# Design review: a minibinder for a helix-hairpin-helix domain

The target is a helix-hairpin-helix domain-containing protein from the Terrabacteria group.

Target sequence: MLVDLNTADAQALQRIRGVGPALAEAILAHRAENGPFSSVDELVQVKGIGAASLEKMRPHCYVGDGGAED

Starting binder: SEEERYRKRKAFLFRVLRELLEKAEDPDTRHIIRLLLEMLKELDDPSDLDQYEFDTEILREEVMGISAEEFERELEEAVA

Computed backbone of the complex, before any changes:
Amino acid sequence: MLVDLNTADAQALQRIRGVGPALAEAILAHRAENGPFSSVDELVQVKGIGAASLEKMRPHCYVGDGGAED
Amino acid sequence: SEEERYRKRKAFLFRVLRELLEKAEDPDTRHIIRLLLEMLKELDDPSDLDQYEFDTEILREEVMGISAEEFERELEEAVA
């Protein structure tokens, strides 16, 4: 099951292989500070996530519509 | 035993995380390492340890360039 980076809460983010409690918090903090992810590649900007980490996470997550509000 | 294996896995993670904190220079990365250490200290459920291993593996590769395959091998050797 793929995890949507823009709608997942901390527990859902931890379903991504390579993401535990600390990285889940970092992902949520990035989203809160910078708004919805534009692509999975944006994960490299999250604290503690780099190119190697991104490649491990990529098969398990995706970027949805961002839950656009009116 | 499974309980002894759990304790060895947890101890290994603590050792790795402390080493990472000594080597990491980026303040944001250091913050994540410290957060992980605090969460690991409060961990009560052995079934959750895998998620902490994922975080530690990722951080170790970012900070020290050690591959996931090598990390997993070292972990298994430490608990053998």

All structures and binding changes here come from a computational model's assessment of predicted interfaces, and none is measured.

## Step 1: L35Y and I58Y

With L35Y and I58Y, predicted binding is weaker than for the starting design. Binder L35, on helix 2, rests against target A22, while I58, on helix 3, sits among target G18, L23, S53 and K56. The variant cannot be placed reliably. Either tyrosine may be too bulky, and the starting design remains the incumbent.

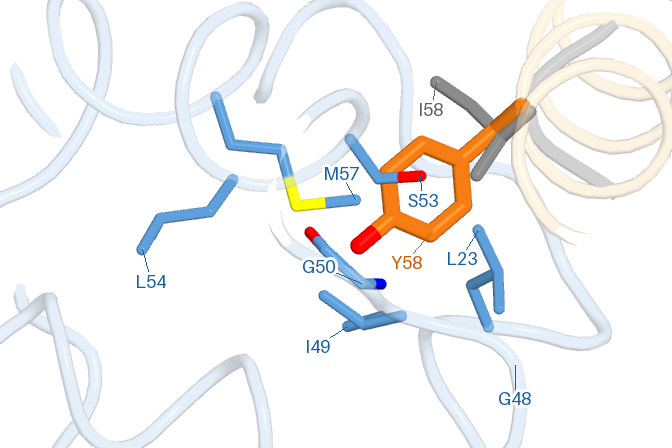
I58Y overlaid on the earlier pose near target L23, G48 and S53, with the old side chain gray, the new one orange and target residues blue. These views use one predicted model apiece and draw its polar contacts as dashes; a bond that most other predictions lack is treated as absent in the text.

## Step 2: I58K, E62D and E72R

I58K, E62D and E72R together come out behind in the prediction. Binder E62 hydrogen-bonds to the backbone of target G50 and S53, which a shorter aspartate may struggle to reach. The other swaps put positive charges near target K56 and R17. The pose becomes uncertain, so these explanations are tentative.

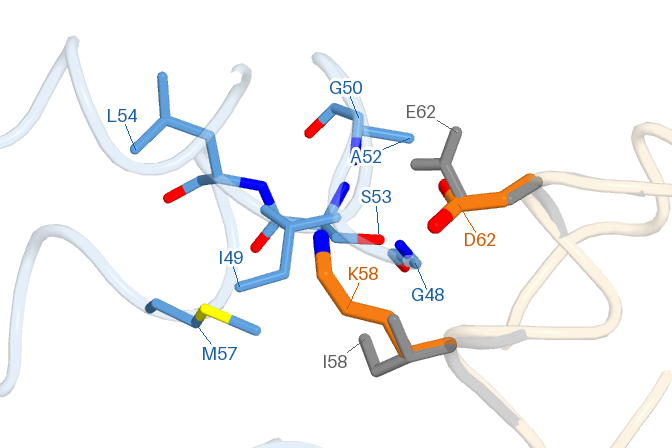
I58K and E62D overlaid on the earlier pose near target G48, G50 and S53.

## Step 3: F54Q

F54Q improves predicted binding and becomes the incumbent. The phenylalanine on helix 3 lies against target R17 and G18. Glutamine keeps the contact with G18 and adds a hydrogen bond to its backbone, suggesting that this exposed loop rewards a polar partner.

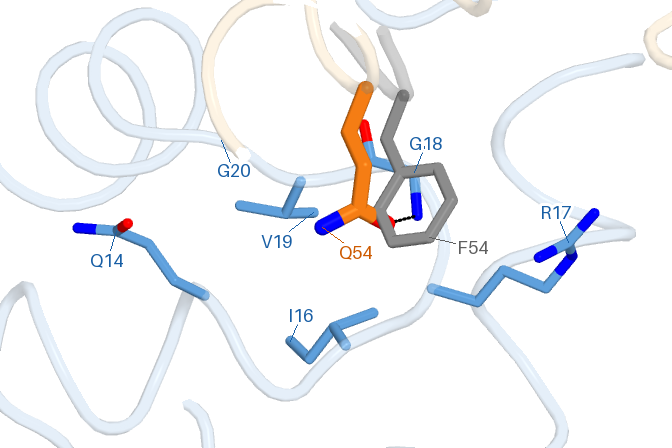
F54Q beside target R17, G18 and V19.

## Step 4: L36A, E57H and E62D

Predicted binding falls sharply with L36A, E57H and E62D. In the incumbent, L36 touches target A22, E57 has no consistent partner, and E62 bonds to target G50 and S53. No dependable pose emerges. E62D is shared with step 2, but neither step isolates it.

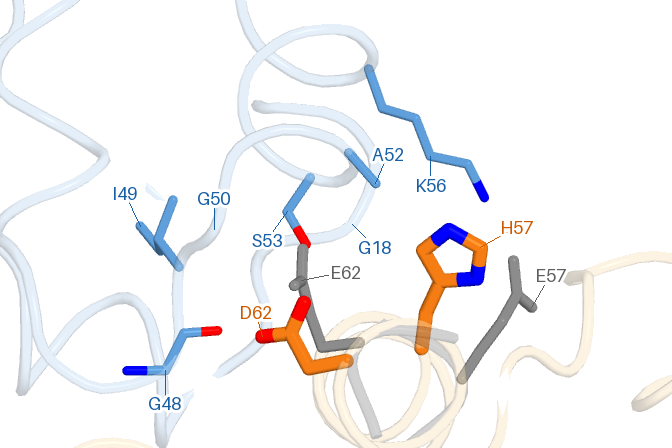
E62D and E57H overlaid on the earlier pose near target G50, S53 and K56.

## Step 5: I58R and E62Q

The I58R and E62Q variant is expected to be a much weaker binder. Arginine brings length and charge to a spot enclosed by target G18, L23 and S53, while glutamine removes the charge facing the target's G50 backbone. The model cannot settle on a pose, and either swap could be responsible.

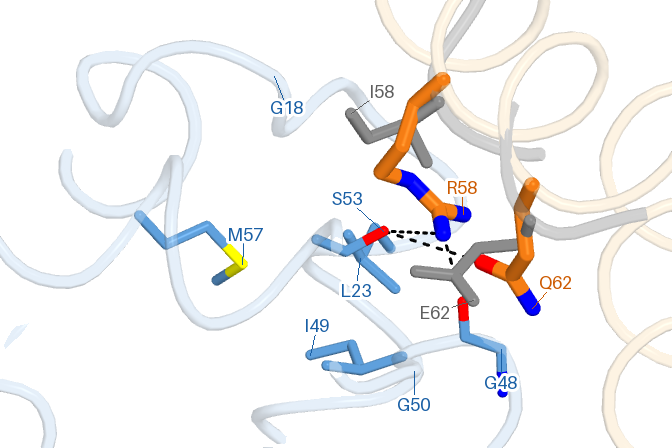
I58R and E62Q near target G18, L23, G50 and S53.

## Step 6: L59S

L59S alone greatly reduces predicted binding. The leucine only grazes target G48, yet serine leaves the complex without a trustworthy pose. That light contact does not explain the loss; L59 may also support the binder's own helix packing.

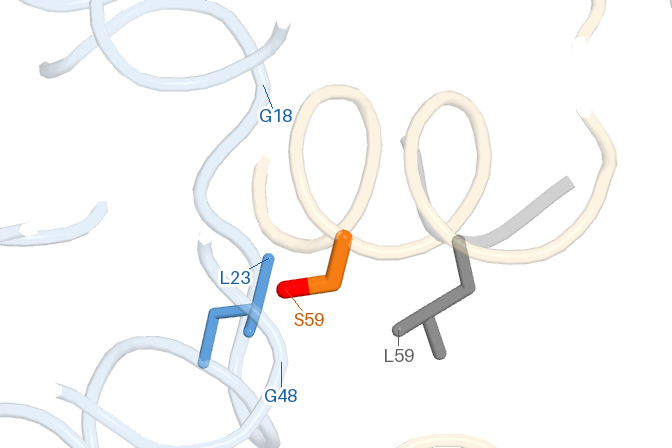
L59S overlaid on the earlier pose near target G18, L23 and G48.

## Step 7: I58T

With I58T, predicted binding is stronger, and the swap is kept. Threonine retains isoleucine's contact with target L23 and hydrogen-bonds to the target's G18 backbone. Nearby, binder E57 gains a salt bridge to target K56, while E62 stops packing against target S53. A small, branched side chain with a hydroxyl appears to suit this partly polar site.

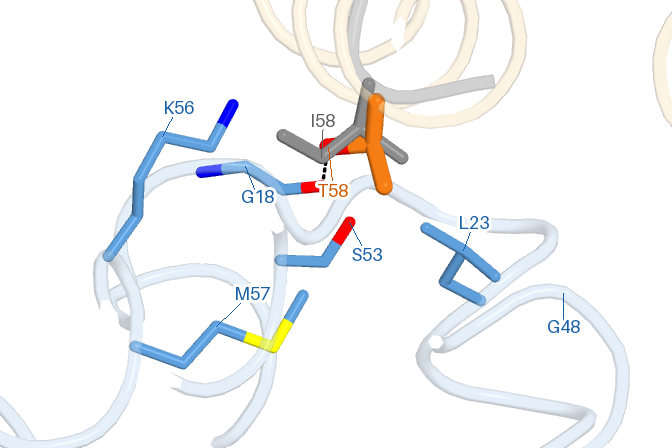
I58T among target G18, L23, S53 and K56.

## Step 8: L36A and E62N

L36A with E62N comes out ahead in the prediction, giving a new incumbent. Alanine largely withdraws from target A22. Asparagine trades glutamate's bonds to target G50 and S53 for one to the G48 backbone. Binder E61 picks up a hydrogen bond to target S53, and D55 loses some packing against target L23. This step cannot divide the credit between the swaps.

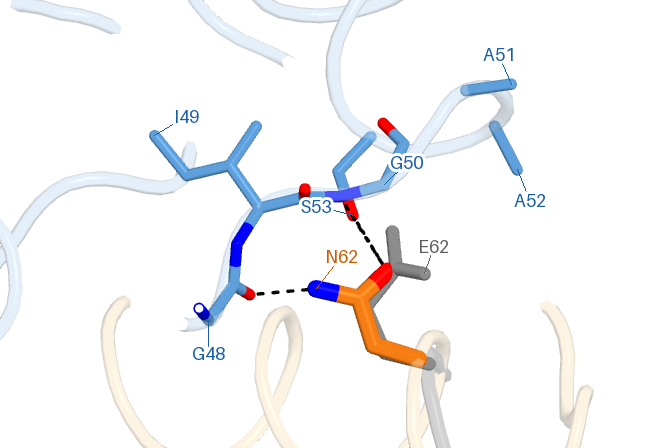
E62N beside target G48, G50 and S53.

## Step 9: Q51G

Q51G leaves predicted binding essentially unchanged, so the incumbent stays. Glutamine on helix 3 leans on target P21, whereas glycine only brushes G20 and P21. The side chain seems to contribute little.

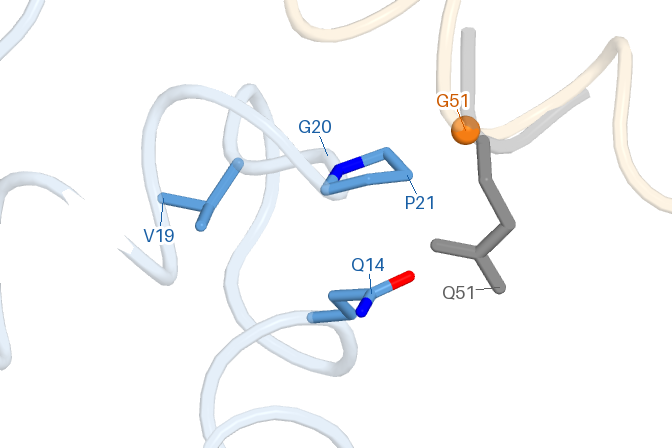
Q51G near target Q14, G20 and P21.

## Step 10: L35I

Predicted binding is about the same with L35I, which is not kept. Both residues rest against target A22, so this small hydrophobic contact appears to accept either branching pattern.

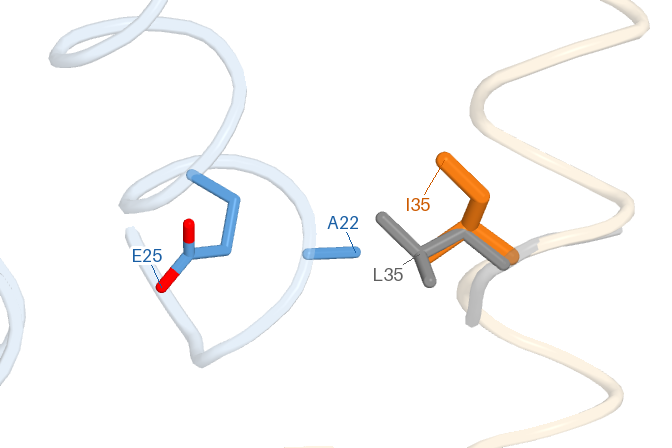
L35I beside target A22 and E25.

## Step 11: D28A, D55Q and E72R

Combining D28A, D55Q and E72R weakens predicted binding. Alanine on helix 2 loses the salt bridge to target K47. On helix 4, arginine replaces a salt bridge to target R17 with a like charge close by. Glutamine preserves D55's hydrogen bonds to the backbone of target G20, A22 and L23. Some packing is gained elsewhere, but binder Q54 and T58 lose their bonds to target R17 and K56. The disrupted charge pairs are plausible causes, though no swap is isolated.

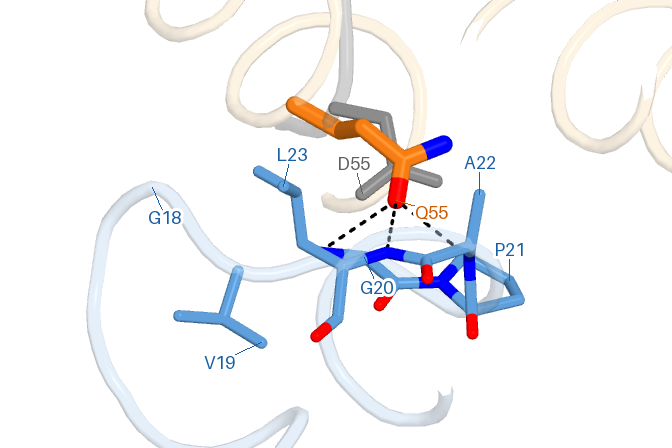
D55Q against target G20, A22 and L23.

## Step 12: E61I

E61I reduces predicted binding. The glutamate on helix 3 touches target A52, hydrogen-bonds to S53 and forms a salt bridge with K56, while isoleucine hardly reaches A52 and S53. Binder E57 and T58 also lose their bonds to target K56. New packing elsewhere apparently cannot replace this polar network.

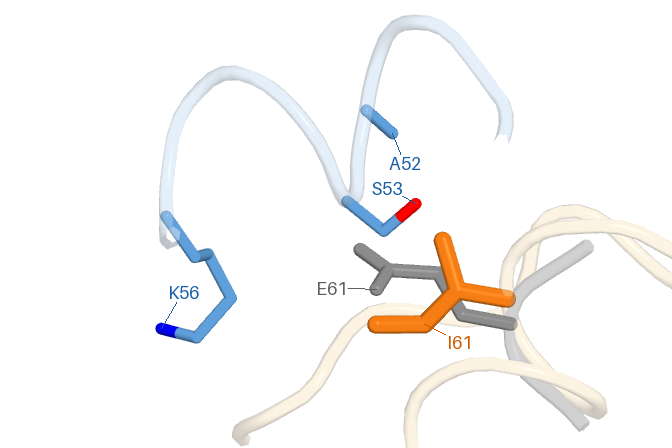
E61I near target A52, S53 and K56.

## Step 13: E2S, R5E and Q51G

With E2S, R5E and Q51G, the design is expected to be a stronger binder and takes over as the incumbent. Positions 2 and 5, on helix 1, make no lasting target contact before or after, and G51 again gives up most of the contact with target P21. Q51G alone is neutral in step 9, which points to the helix 1 swaps or the combination. The contacts do not explain the gain.

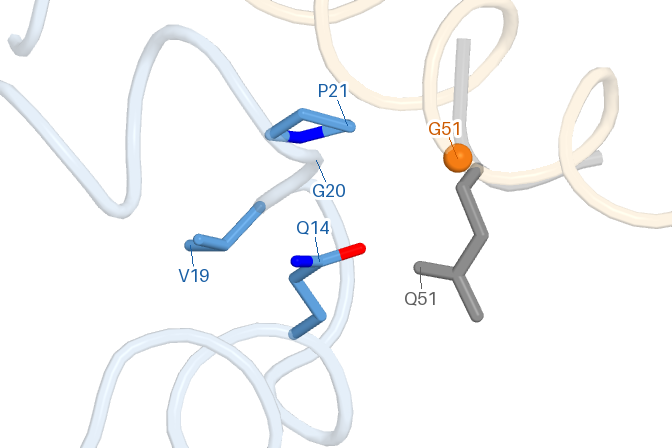
Q51G beside target V19, G20 and P21.

## Step 14: Q54T and E61V

Q54T and E61V put the design far behind in the prediction. Binder Q54 bonds to target R17 and the G18 backbone, and E61 to target S53 and K56. Threonine may be too short to take over, and valine has no polar side chain. With no reliable pose, their separate effects are unknown.

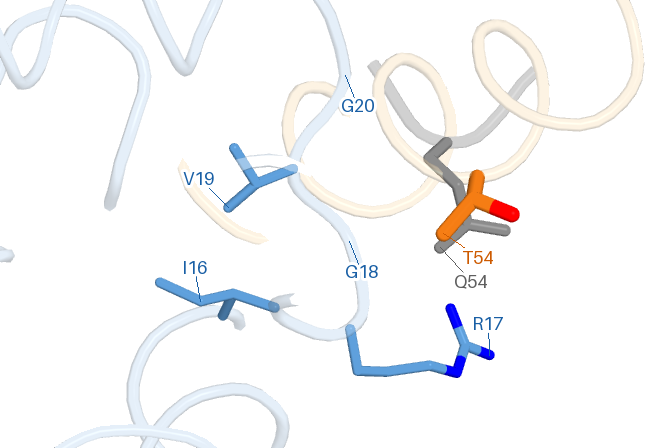
Q54T overlaid on the earlier pose near target R17, G18 and V19.

## Step 15: G51N, Q54D and N62E

Predicted binding is weaker with G51N, Q54D and N62E. N51 only skims target Q14, G20 and P21. D54 lies against target G18 and V19 without glutamine's hydrogen bonds. The incumbent's N62 bonds to target S53 and the G48 and G50 backbone, whereas E62 keeps only the G50 bond. Binder L59 also loses its contact with target G48. Lost bonding at either loop could account for the decline.

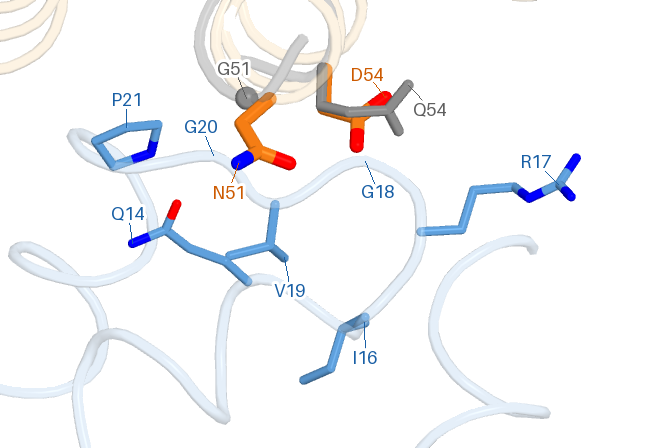
Q54D and G51N near target Q14, R17, G18 and P21.

## Step 16: Q54L

Q54L is expected to bind far more weakly. Leucine cannot make glutamine's hydrogen bonds to target R17 and G18, and the binder's placement becomes doubtful. Together with step 3, this suggests that the amide matters. Shape may matter too, since the starting phenylalanine supports a pose without those bonds.

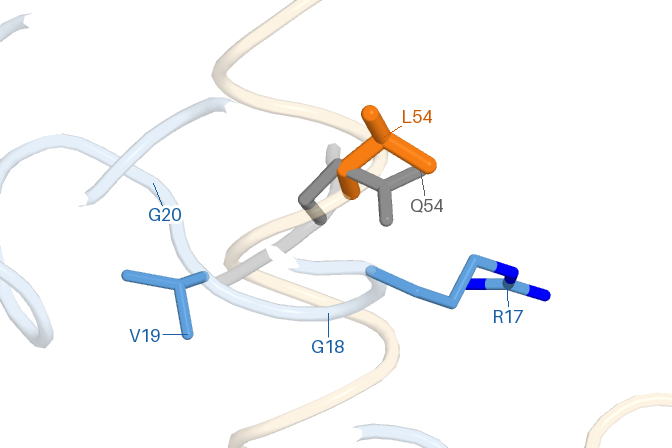
Q54L overlaid on the earlier pose near target R17, G18 and G20.

## Step 17: N62E

On its own, N62E comes out behind in the prediction. The restored glutamate bonds to target G50 and S53 but misses the G48 backbone. Binder L59 loses its packing against target G48, and E61 its bond to target S53. Asparagine's amide can both donate and accept hydrogen bonds, which may fit this loop better. The result supports a role for E62N in step 8.

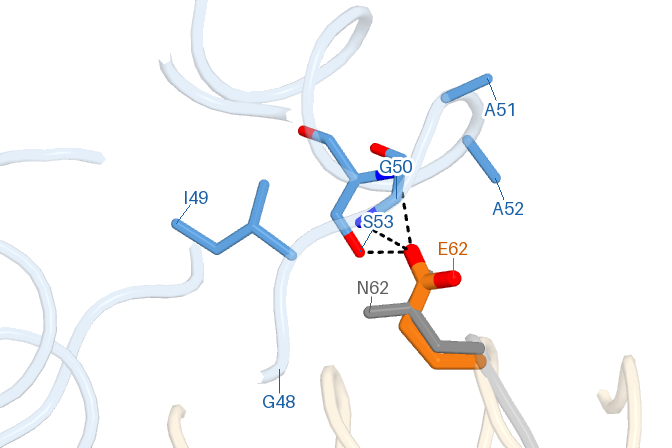
N62E beside target G48, G50 and S53.

## Step 18: D28Y

D28Y lowers predicted binding. Tyrosine still lies against target K47 but cannot form the salt bridge. Binder T58 and N62 lose hydrogen bonds to target K56 and G48, while L35 and D55 gain packing. As in step 11, extra packing does not seem to make up for lost polar contacts.

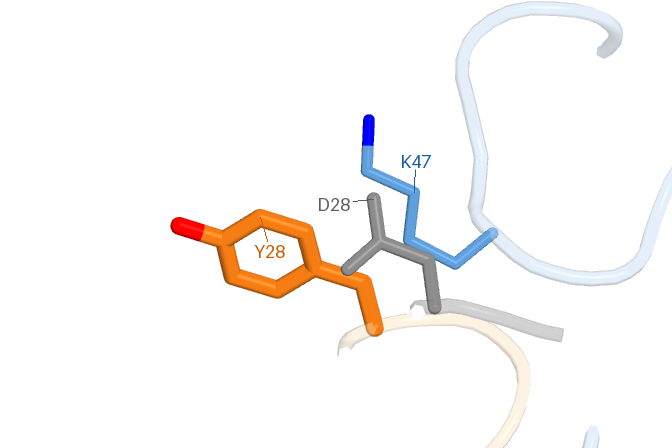
D28Y beside target K47.

## Step 19: I32L, D55L and T58Q

Predicted binding is greatly reduced by I32L, D55L and T58Q. I32L reshapes a contact with target K47. D55L removes the side chain that bonds to the target's G20, A22 and L23 backbone, and T58Q lengthens the residue fitted among target G18, L23 and K56. The pose is unresolved, so no single swap can be blamed.

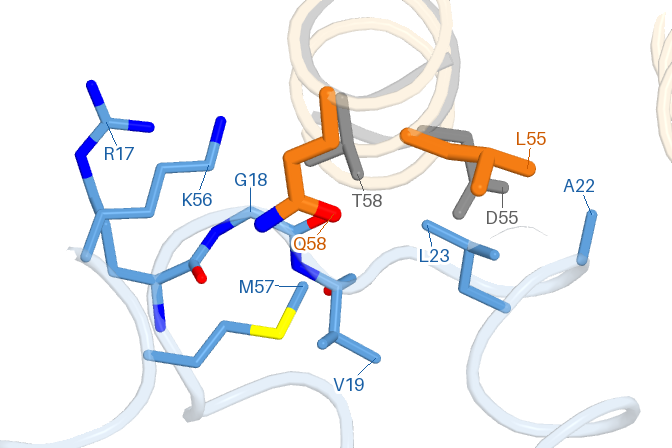
T58Q and D55L overlaid on the earlier pose near target G18, A22, L23 and K56.

## The resulting design

The best design is the incumbent from step 13, carrying E2S, R5E, L36A, Q51G, F54Q, I58T and E62N. Its predicted binding is far stronger than the starting design's, and its interface is modelled with confidence.

Final binder: SSEEEYRKRKAFLFRVLRELLEKAEDPDTRHIIRLALEMLKELDDPSDLDGYEQDTETLRENVMGISAEEFERELEEAVA

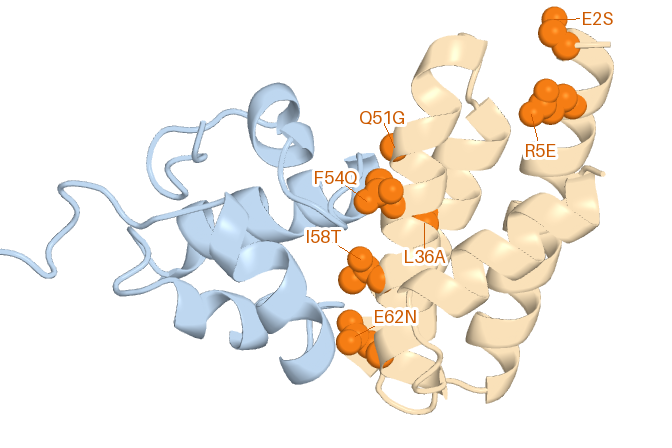
The final complex, with the target pale blue, the binder pale orange and side chains that differ from the start as orange spheres.

## What this target wants

The predictions favor a binder whose helix 3 offers polar side chains to the target's glycine-containing loops. Glutamine at 54 bonds to target R17 and G18, and aspartate at 55 to the backbone of G20, A22 and L23. A compact threonine at 58 bonds to target G18 and K56 while touching L23. Asparagine at 62 reaches target G48, G50 and S53. Single swaps support the choices at 54, 58 and 62, while the case for D55 rests mainly on its contacts.

Acidic residues meet the surrounding positive charges: binder D28 pairs with target K47, E61 with K56, E72 with R17, and E57 with both R17 and K56. Binder I32, L35, M39 and Y52 supply packing against target K47, A22 and P21. Leucine is favored over serine at 59 despite its modest contact with target G48. Position 35 accepts isoleucine, and position 51 needs no side chain.

The predictions argue against leucine at 54, glutamate at 62, and giving up the acids at 28 or 61. Larger residues at 58 and arginine at 72 also look unfavorable, although they appear only alongside other swaps.